# Nanobody mutations against a DUF5606 domain-containing protein

The target is a DUF5606 domain-containing protein from Bacteroidota.

Target sequence: MSLEKVLAISGKPGLYELLVQTRTGFIAESLADGKKSTVGLRNNVSLLSEISIYTYNEEVKLFEVFRNIAAKENNGEAISHKEDNPTLVAYFREVLPEFDEERVYVSDIKKVLNWYNIIQRRGLIAEAFSATATETEAK

Starting nanobody, numbered sequentially along the chain: QVQLVESGGGLVQAGDSLRLSCAASGRSFSQLDMGWFRQAPGKERERVASIAVEEGEIDYADSVKGRFTISRDNAKRTLYLQMNTLKPEDTAVYYCAARLMMKPFYWGQGTQVTVSS

In silico complex, binder last:
């Protein structure tokens, strides 16, 4: 599965894989349970590959944030998105120190962590974002 | 595709209350993360309060905690900011902001709040 086909759909929990694009919408498969559903053109849909996170400088692609988490966690899970807000904010500061704390909501941080963990539990982090953990031993 | 119109600003005395309203037009009101920002003359725009779609998660700037309350009414497609115990340092243009999940913010035109001592 290519992460370039992974979607978030407003109003629907979790992540989806785009399977077939049609004239009236598309068919998506849930990463959680594998169930297929039809999604209309009026739904608010975001490809994860196109999402950016605000920083005080330039926006950073979500997948670069995932790469940072993967490096920090040695391709393991991030902290739970259910942690309290101060814990989530402190964690995100370690992952992306320049993030714009005025425009990045804690709910955004929760989404990023939940999505990372969904993808990680599918075994896709090492394949896609493999941290250079083996290269760090050179020090 | 989202239009935001603020109202309820004005000139008040320190200690007074005001209630700001933000009417949203366009589709998907219930899917919008929303918030209030303010900009005083010569300062950067700062977040005052936010309300997220999931579970109605609410956050406040420290300077307004306990004095301001954000709320939304999905049926009326309106975001509110109840501002109590106003101080001269609350003087600013207040902006309503909204976005769909992880997308750029839409902004209202702003409403002036002036608090005299």
């Amino acid at each position: 599965m290519s992460l370039e086909k992974v979607l978030a759909i407003s109003g629907k929990p979790g992540l989806y894989e785009l399977l077939v694009q049609t004239r009236t919408g598309f068919i998506a498969e849930s990463l959680a349970d594998g169930k297929k559903s039809t999604v209309g053109l009026r739904n608010n849909v975001s490809l994860l590959s196109e999402i950016s996170i605000y920083t005080y400088n330039e926006e950073v692609k979500l997948f670069e944030v995932f790469r940072n988490i993967a490096a920090k966690e040695n391709n393991g899970e991030a902290i739970s998105h259910k942690e309290d807000n101060p814990t989530l904010v402190a964690y995100f500061r370690e992952v992306l120190p320049e993030f714009d704390e005025e425009r990045v909501y804690v709910s955004d941080i929760k989404k990023v962590l939940n999505w990372y963990n969904i993808i990680q539990r599918r075994g896709l982090i090492a394949e896609a974002f493999s941290a250079t953990a083996t290269e760090t031993e050179a020090k | 595709q989202v239009q935001l119109v603020e109202s309820g600003g004005g000139l008040v005395q320190a200690g007074d209350s005001l209630r700001l309203s933000c009417a949203a037009s366009g589709r998907s009101f219930s899917q919008l993360d929303m918030g209030w920002f303010r900009q005083a003359p010569g300062k950067e725009r700062e977040r005052v309060a936010s309300i997220a779609v999931e579970e109605g998660e609410i956050d406040y700037a420290d300077s307004v905690k306990g004095r301001f309350t954000i709320s939304r009414d999905n049926a009326k497609r309106t975001l509110y900011l109840q501002m109590n115990t106003l101080k001269p340092e609350d003087t600013a243009v207040y902006y309503c902001a909204a976005r769909l999940m992880m997308k750029p913010f839409y902004w209202g035109q702003g409403t002036q709040v002036t608090v005299s001592s």

Nothing here comes from measurement; all structures and outcomes are computed predictions.

## 1. I58T+M102F

The binder's Ile58 has no steady target contact, while its Met102, in CDR3, lies against target Ile51, Asp108, Lys111 and Trp115. What does I58T+M102F do to the predicted strength of the complex?

It strengthens it, and this becomes the working design. Phe102 keeps those neighbours and adds target Ile53, probably because the ring fills a largely nonpolar pocket more fully. Thr58 makes no steady contact either.

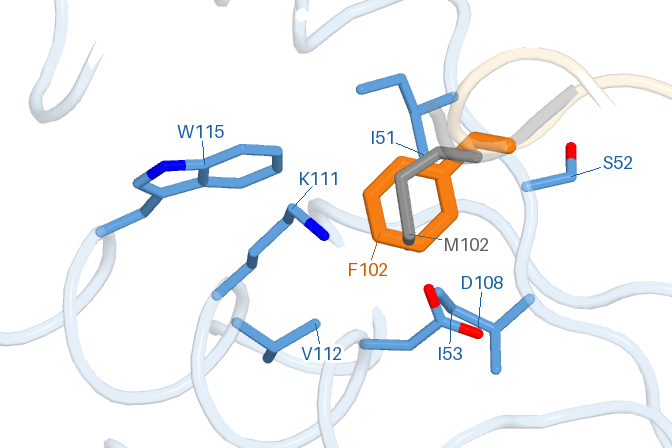
M102F, with the old side chain gray, the new one orange, and target residues including Ile51, Ile53 and Trp115 blue. In every panel, a dashed line is a polar contact in that particular model; only those that persist from model to model count as bonds in the text.

## 2. R99L

Arg99 in the binder's CDR3 forms a salt bridge with target Asp108. How should R99L rank against the working design in predicted binding?

Far below it, so Arg99 stays. The variant cannot be placed on the target with confidence. Leucine is shorter and uncharged, which makes loss of the pairing with Asp108 a likely cause.

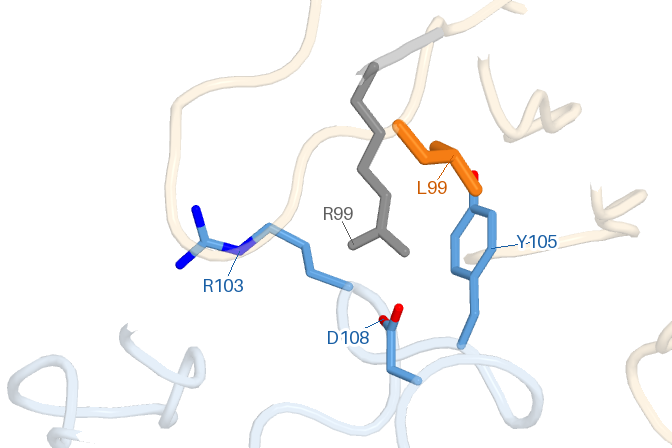
R99L laid onto the earlier design's pose, beside target Arg103, Tyr105 and Asp108.

## 3. P104R

The binder's Pro104, in CDR3, only grazes target Tyr54. Would P104R be worth keeping?

Yes, predicted binding improves, and it joins the working design. Arg104 also just grazes Tyr54, so its own contacts do not explain the gain. Binder Phe102 now reaches target Val112, suggesting that the loop settles differently without the rigid proline.

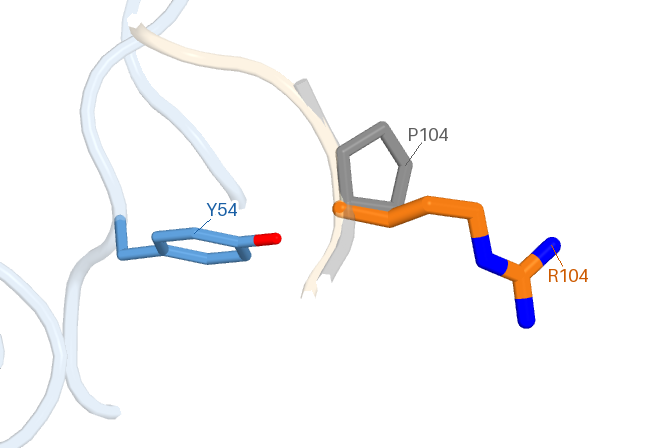
P104R beside target Tyr54.

## 4. M101L+K103R

In CDR3, binder Met101 rests on target Ala8, Lys111 and Trp115, and binder Lys103 brushes target Asn44, Ser46 and Tyr54. Is M101L+K103R predicted to be a better binder than the working design?

No, a poorer one, and it is dropped. Leu101 loses Ala8, while the new arginine makes only light contact. Branched leucine may lack methionine's reach, though the two effects cannot be separated.

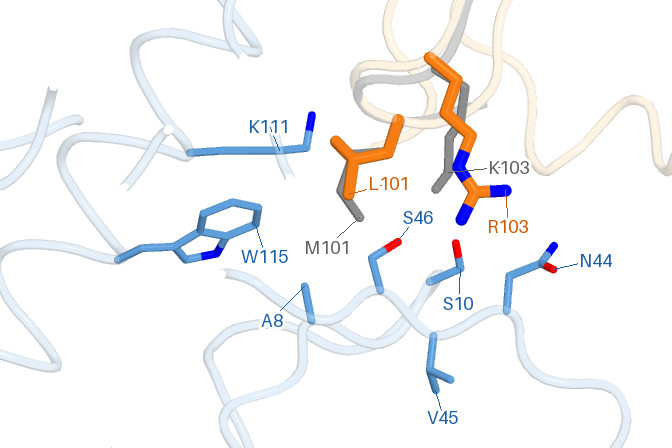
M101L+K103R among target Ala8, Asn44, Val45, Ser46, Lys111 and Trp115.

## 5. F102M

The binder's Phe102 sits among target Ile51, Ile53, Asp108, Lys111, Val112 and Trp115. Is the F102M reversion expected to bind less well than the working design?

Yes, less well, so Phe102 remains. Methionine gives up Ile53 and Val112, and new polar contacts elsewhere, including a salt bridge from binder Arg104 to target Glu59, do not compensate. This single mutation isolates the benefit of phenylalanine, which probably comes from fuller packing.

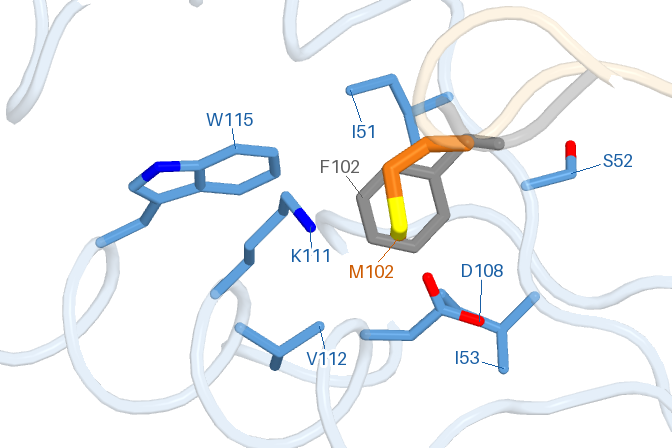
F102M among target Ile51, Ile53, Val112 and Trp115.

## 6. S50M+M101Y

Binder Ser50, in CDR2, lies against target Tyr105, and binder Met101 against target Ala8, Lys111 and Trp115. What consequence does S50M+M101Y have for modelled binding?

It becomes much weaker, and neither mutation is kept. Tyr101 adds target Ser10, but Met50 hardly meets Tyr105. Binder Asp33 also loses its packing there, and binder Arg47 its backbone hydrogen bond to target Glu102. Extra bulk at either position may shift the binder.

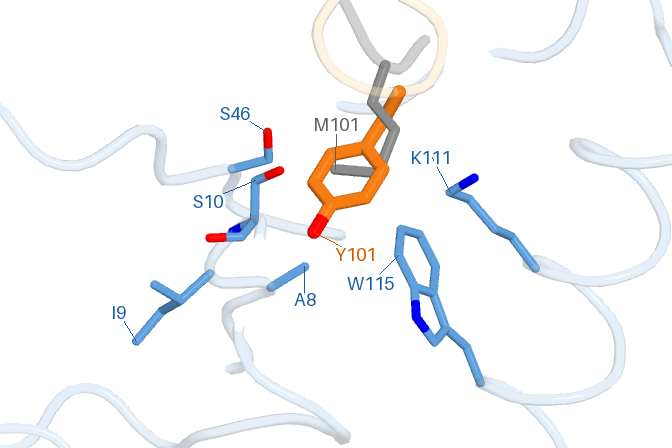
M101Y beside target Ala8, Ser10, Lys111 and Trp115.

## 7. S50Y+F102V

Binder Ser50 touches target Tyr105, while binder Phe102 fills the pocket around target Ile51, Ile53 and Trp115. What does S50Y+F102V do to the computed strength of the complex?

It weakens it greatly, and the working design stands. No reliable binding arrangement emerges. Tyrosine may crowd Tyr105, valine may leave the pocket underfilled, or both may contribute.

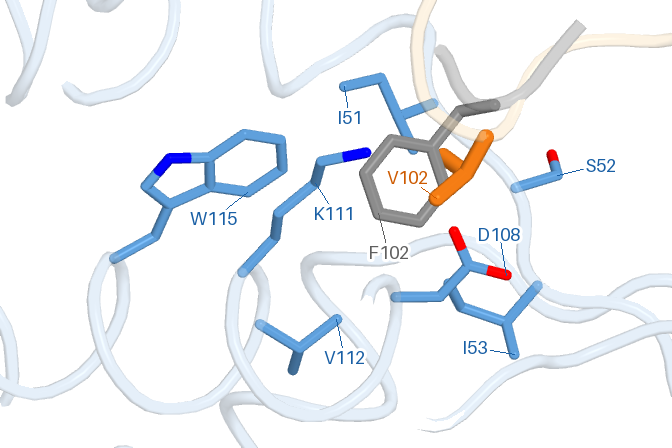
F102V with target Ile51, Ile53, Val112 and Trp115.

## 8. E57Y+T58I

In CDR2, binder Glu57 leans on target Lys110 and forms a salt bridge with it; binder Thr58 has no lasting contact. Where should E57Y+T58I rank in predicted binding?

Below the working design, so it is set aside. Tyr57 lies against target Ser107 and Lys110 without the charge pair, and Ile58 finds no steady partner. These contacts do not reveal which mutation is responsible.

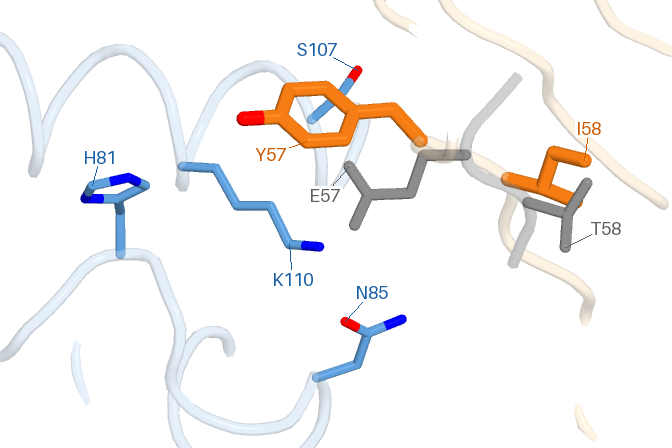
E57Y+T58I with target His81, Asn85, Ser107 and Lys110.

## 9. M34R+F105Y

Binder Met34, in CDR1, skims target Tyr105. Binder Phe105, in CDR3, nestles against target Tyr54, Arg103 and Tyr105. Would M34R+F105Y be worth adopting?

No, predicted binding declines sharply. The new tyrosine keeps the same neighbours and adds a hydrogen bond to the backbone of target Arg103, while Arg34 still only skims the target, so the contacts leave the decline unexplained. Position 34 usually faces a nanobody's core, where a charge could be disruptive.

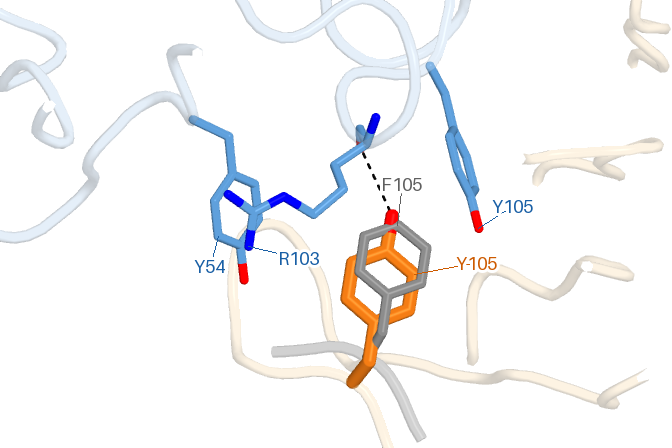
The binder's F105Y beside target Tyr54, Arg103 and Tyr105.

## 10. Q31D

Binder Gln31, in CDR1, lightly touches target Ser10 and Asn44 in the working design. Does Q31D make a better predicted binder?

No, the two are on par, and Gln31 is retained. Asp31 has no steady contact, which suggests that these light touches contribute little.

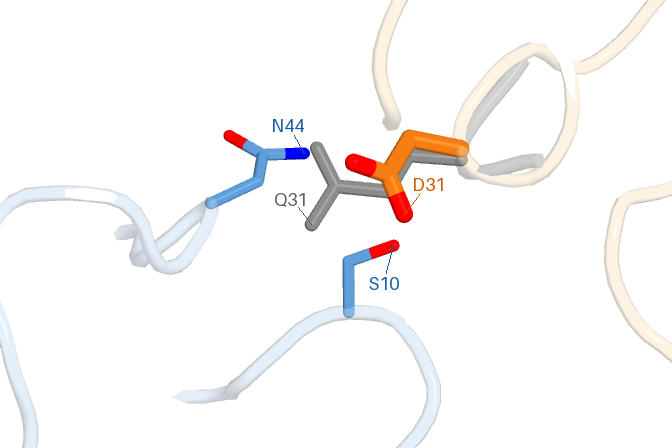
Q31D near target Ser10 and Asn44.

## 11. E57Q+L100I

Binder Glu57 has its salt bridge to target Lys110, and binder Leu100, in CDR3, rests on target Asn44. Is E57Q+L100I expected to bind less well than the working design?

No, it is predicted to bind better, and both mutations are carried forward. Gln57 only brushes target Ser107 and Lys110, so the salt bridge appears dispensable, and Ile100 stays on Asn44. Binder Arg99 gains a hydrogen bond to the backbone of target Arg103, binder Gln31 gains one to Asn44, and binder Met101 reaches target Ile9. The loops may sit more snugly, though neither mutation can be credited alone.

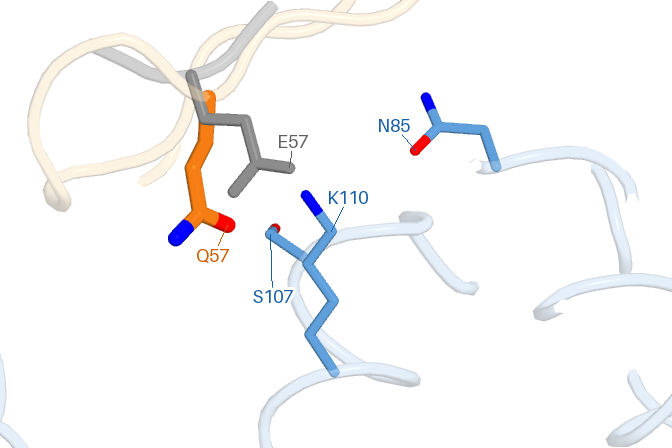
E57Q near target Asn85, Ser107 and Lys110.

## 12. S28I+G35Y

In CDR1, binder Ser28 hydrogen-bonds to target Asn44, and binder Gly35 scarcely reaches target Tyr105. How does S28I+G35Y affect modelled binding?

It becomes far weaker, and the pair is discarded. Ile28 loses the hydrogen bond. Tyr35 presses against Tyr105, but binder Asp33 loses its packing there and binder Arg47 lets go of target Glu102. A ring in place of glycine probably crowds an already occupied space.

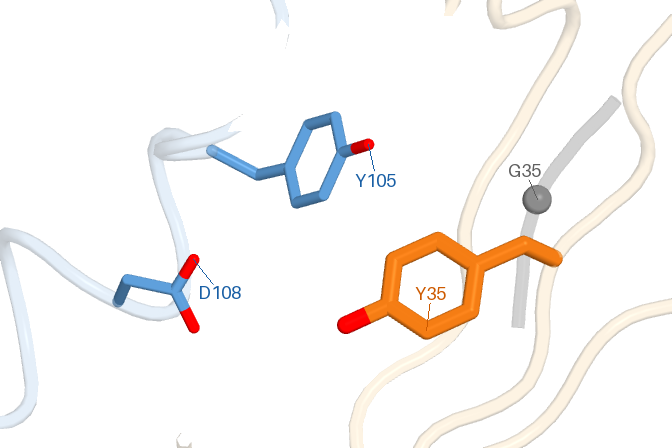
G35Y beside target Tyr105 and Asp108.

## 13. I100L+F102Y

Binder Ile100 rests on target Asn44, and binder Phe102 occupies the pocket lined by target Ile51, Ile53, Val112 and Trp115. What does I100L+F102Y do to the predicted strength of the complex?

It weakens it considerably, so neither is kept. Tyr102 hydrogen-bonds to target Lys111 but loses target Ile53, Asp108 and Val112, while Leu100 only grazes Asn44. The pocket probably accommodates a hydroxyl poorly, although the reversion at 100 may share the blame.

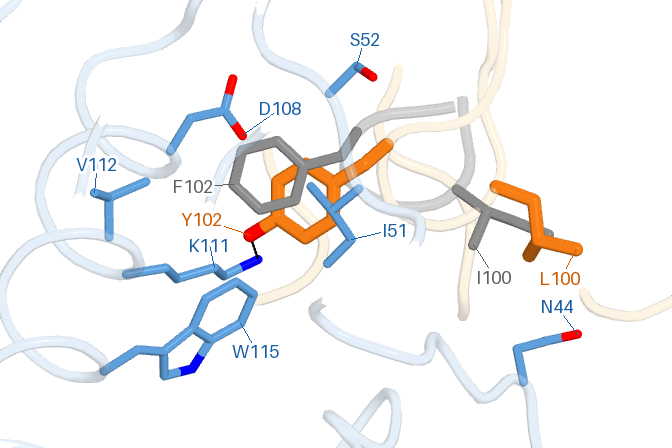
I100L+F102Y with target Asn44, Ile51, Lys111, Val112 and Trp115.

## 14. Q31T+F105G

Binder Gln31 now hydrogen-bonds to target Ser10 and Asn44, and binder Phe105 lies against target Tyr54, Arg103 and Tyr105. How should Q31T+F105G rank in computed binding?

Far below the working design, which is unchanged. Thr31 preserves both hydrogen bonds, but Gly105 has no steady contact, and binder Arg47 comes away from target Glu102 and Tyr105. Removing the ring seems the likelier cause.

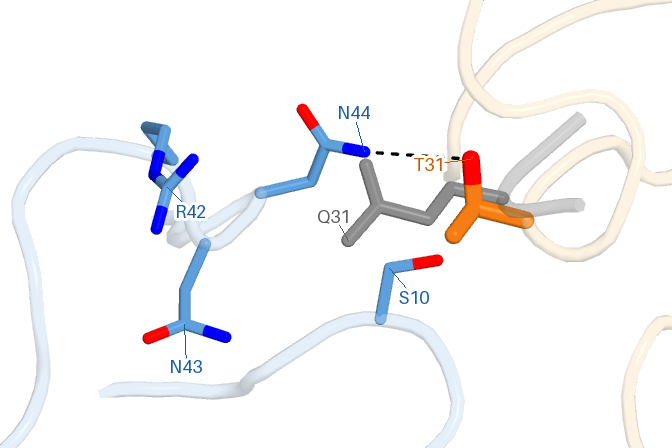
Q31T near target Ser10, Arg42, Asn43 and Asn44.

## 15. V53S+F105I

Binder Val53, in CDR2, brushes target Ser10 and Gly11, while binder Phe105 meets target Tyr54, Arg103 and Tyr105. Is V53S+F105I worth keeping?

No, predicted binding declines. Ile105 holds Tyr54 and Arg103 but loses Tyr105. Ser53 has no stable partner, and the salt bridge from binder Glu54 to target Lys111 disappears. Isoleucine may replace only part of the ring's surface, though V53S could also contribute.

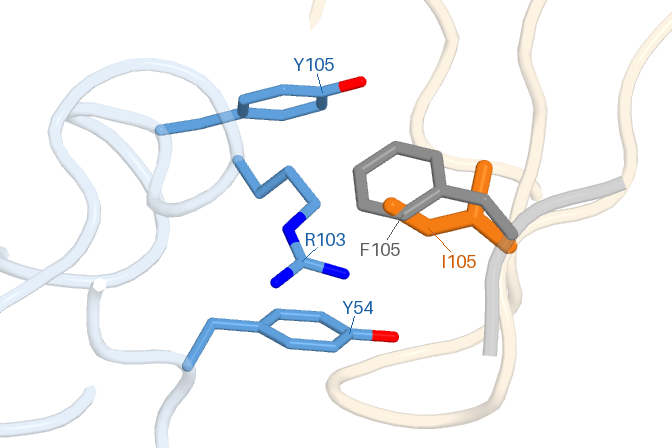
F105I beside target Tyr54, Arg103 and Tyr105.

## 16. M34V+D59Q

Binder Met34 skims target Tyr105. Binder Asp59, in CDR2, hydrogen-bonds to target Asn85 and rests on target Val106. Is M34V+D59Q the better binder in the predictions?

No, it is poorer than the working design and is dropped. Gln59 stays on Val106 but trades the Asn85 bond for one to the Val106 backbone, and Val34 remains marginal. Binder Arg99 loses its bond to target Arg103, and binder Met101 loses target Ile9, so either mutation may unsettle CDR3 indirectly.

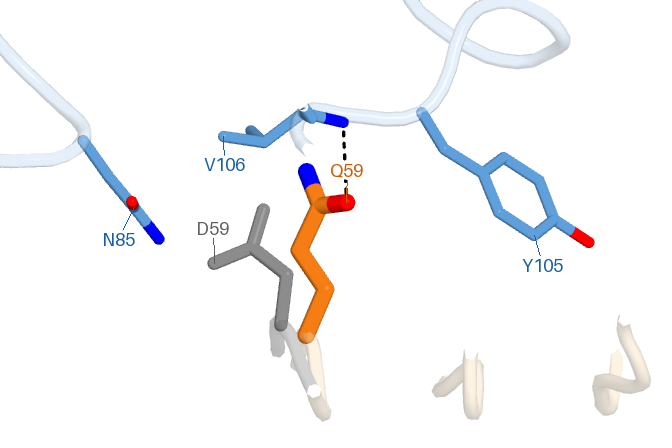
D59Q near target Asn85, Tyr105 and Val106.

## 17. S28L+F105S

Binder Ser28 bonds to target Asn44, and binder Phe105 spans target Tyr54, Arg103 and Tyr105. Is S28L+F105S predicted to bind less well than the working design?

Yes, less well, and it is not adopted. Leu28 merely grazes Asn44, Ser105 makes no steady contact, and binder Arg47 loses its packing against target Glu102 and Tyr105. Serine is probably too small and polar to stand in for the ring.

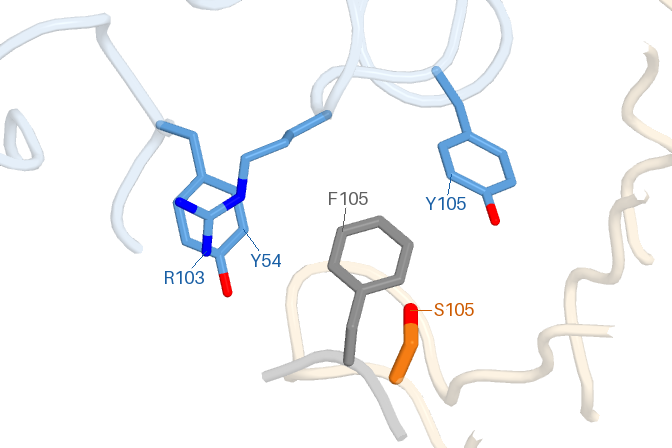
F105S beside target Tyr54, Arg103 and Tyr105.

## 18. S28D

Binder Ser28 makes its hydrogen bond to target Asn44. What consequence does S28D have for predicted binding?

Essentially none, and Ser28 stays. Asp28 has no steady contact, so the bond appears to matter little. That points toward G35Y and F105S as the costly mutations in designs 12 and 17, although nonpolar residues at 28 are never tested alone.

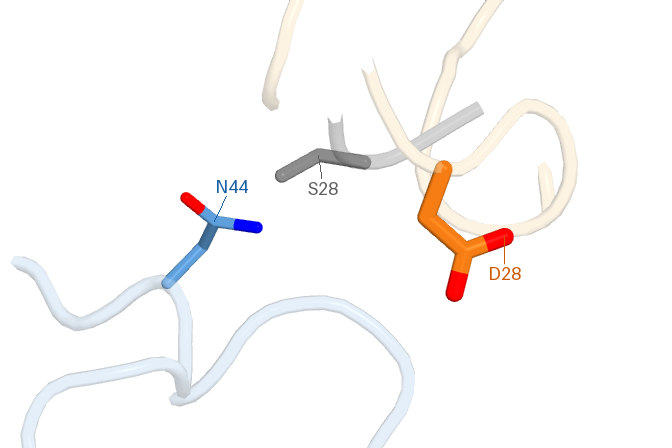
S28D near target Asn44.

## What does this target want from a binder?

The best overall is design 11, which carries E57Q+T58 alongside its CDR3 changes; in full, it is E57Q+I58T+L100I+M102F+P104R. It is predicted to bind far better than the starting nanobody, with a confidently modelled interface.

Final sequence: QVQLVESGGGLVQAGDSLRLSCAASGRSFSQLDMGWFRQAPGKERERVASIAVEEGQTDYADSVKGRFTISRDNAKRTLYLQMNTLKPEDTAVYYCAARIMFKRFYWGQGTQVTVSS

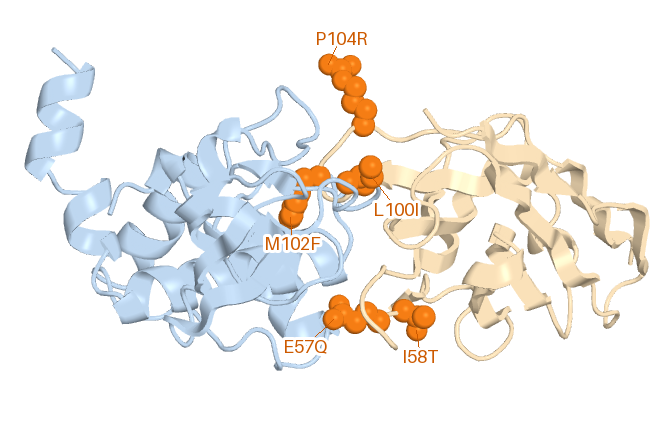
The whole final complex, with the target pale blue, the binder pale orange, and side chains that differ from the start as orange spheres.

The predictions favor an interface carried by CDR3. Binder position 102 does best with phenylalanine, set among target Ile51, Ile53, Val112 and Trp115, and position 99 with arginine, paired with target Asp108. Single mutations support both choices, as well as arginine over proline at 104. Paired mutations suggest keeping flexible methionine at binder position 101, reaching target Ala8 and Ile9, and phenylalanine at 105, against target Tyr54, Arg103 and Tyr105.

Around target Tyr105, the predictions appear to favor the binder's small Gly35 and Ser50, and designs that lose contact between framework Arg47 and target Glu102 fare poorly. The polar contacts of binder positions 28, 31 and 57 seem more negotiable.

The predictions argue against removing the binder's Arg99, shrinking Phe102 or Phe105, adding a hydroxyl to either ring, enlarging positions 35 or 50, and replacing Met34, though most of these warnings rest on paired mutations. A new hydrogen bond is no assurance of better predicted binding, especially when existing packing is lost.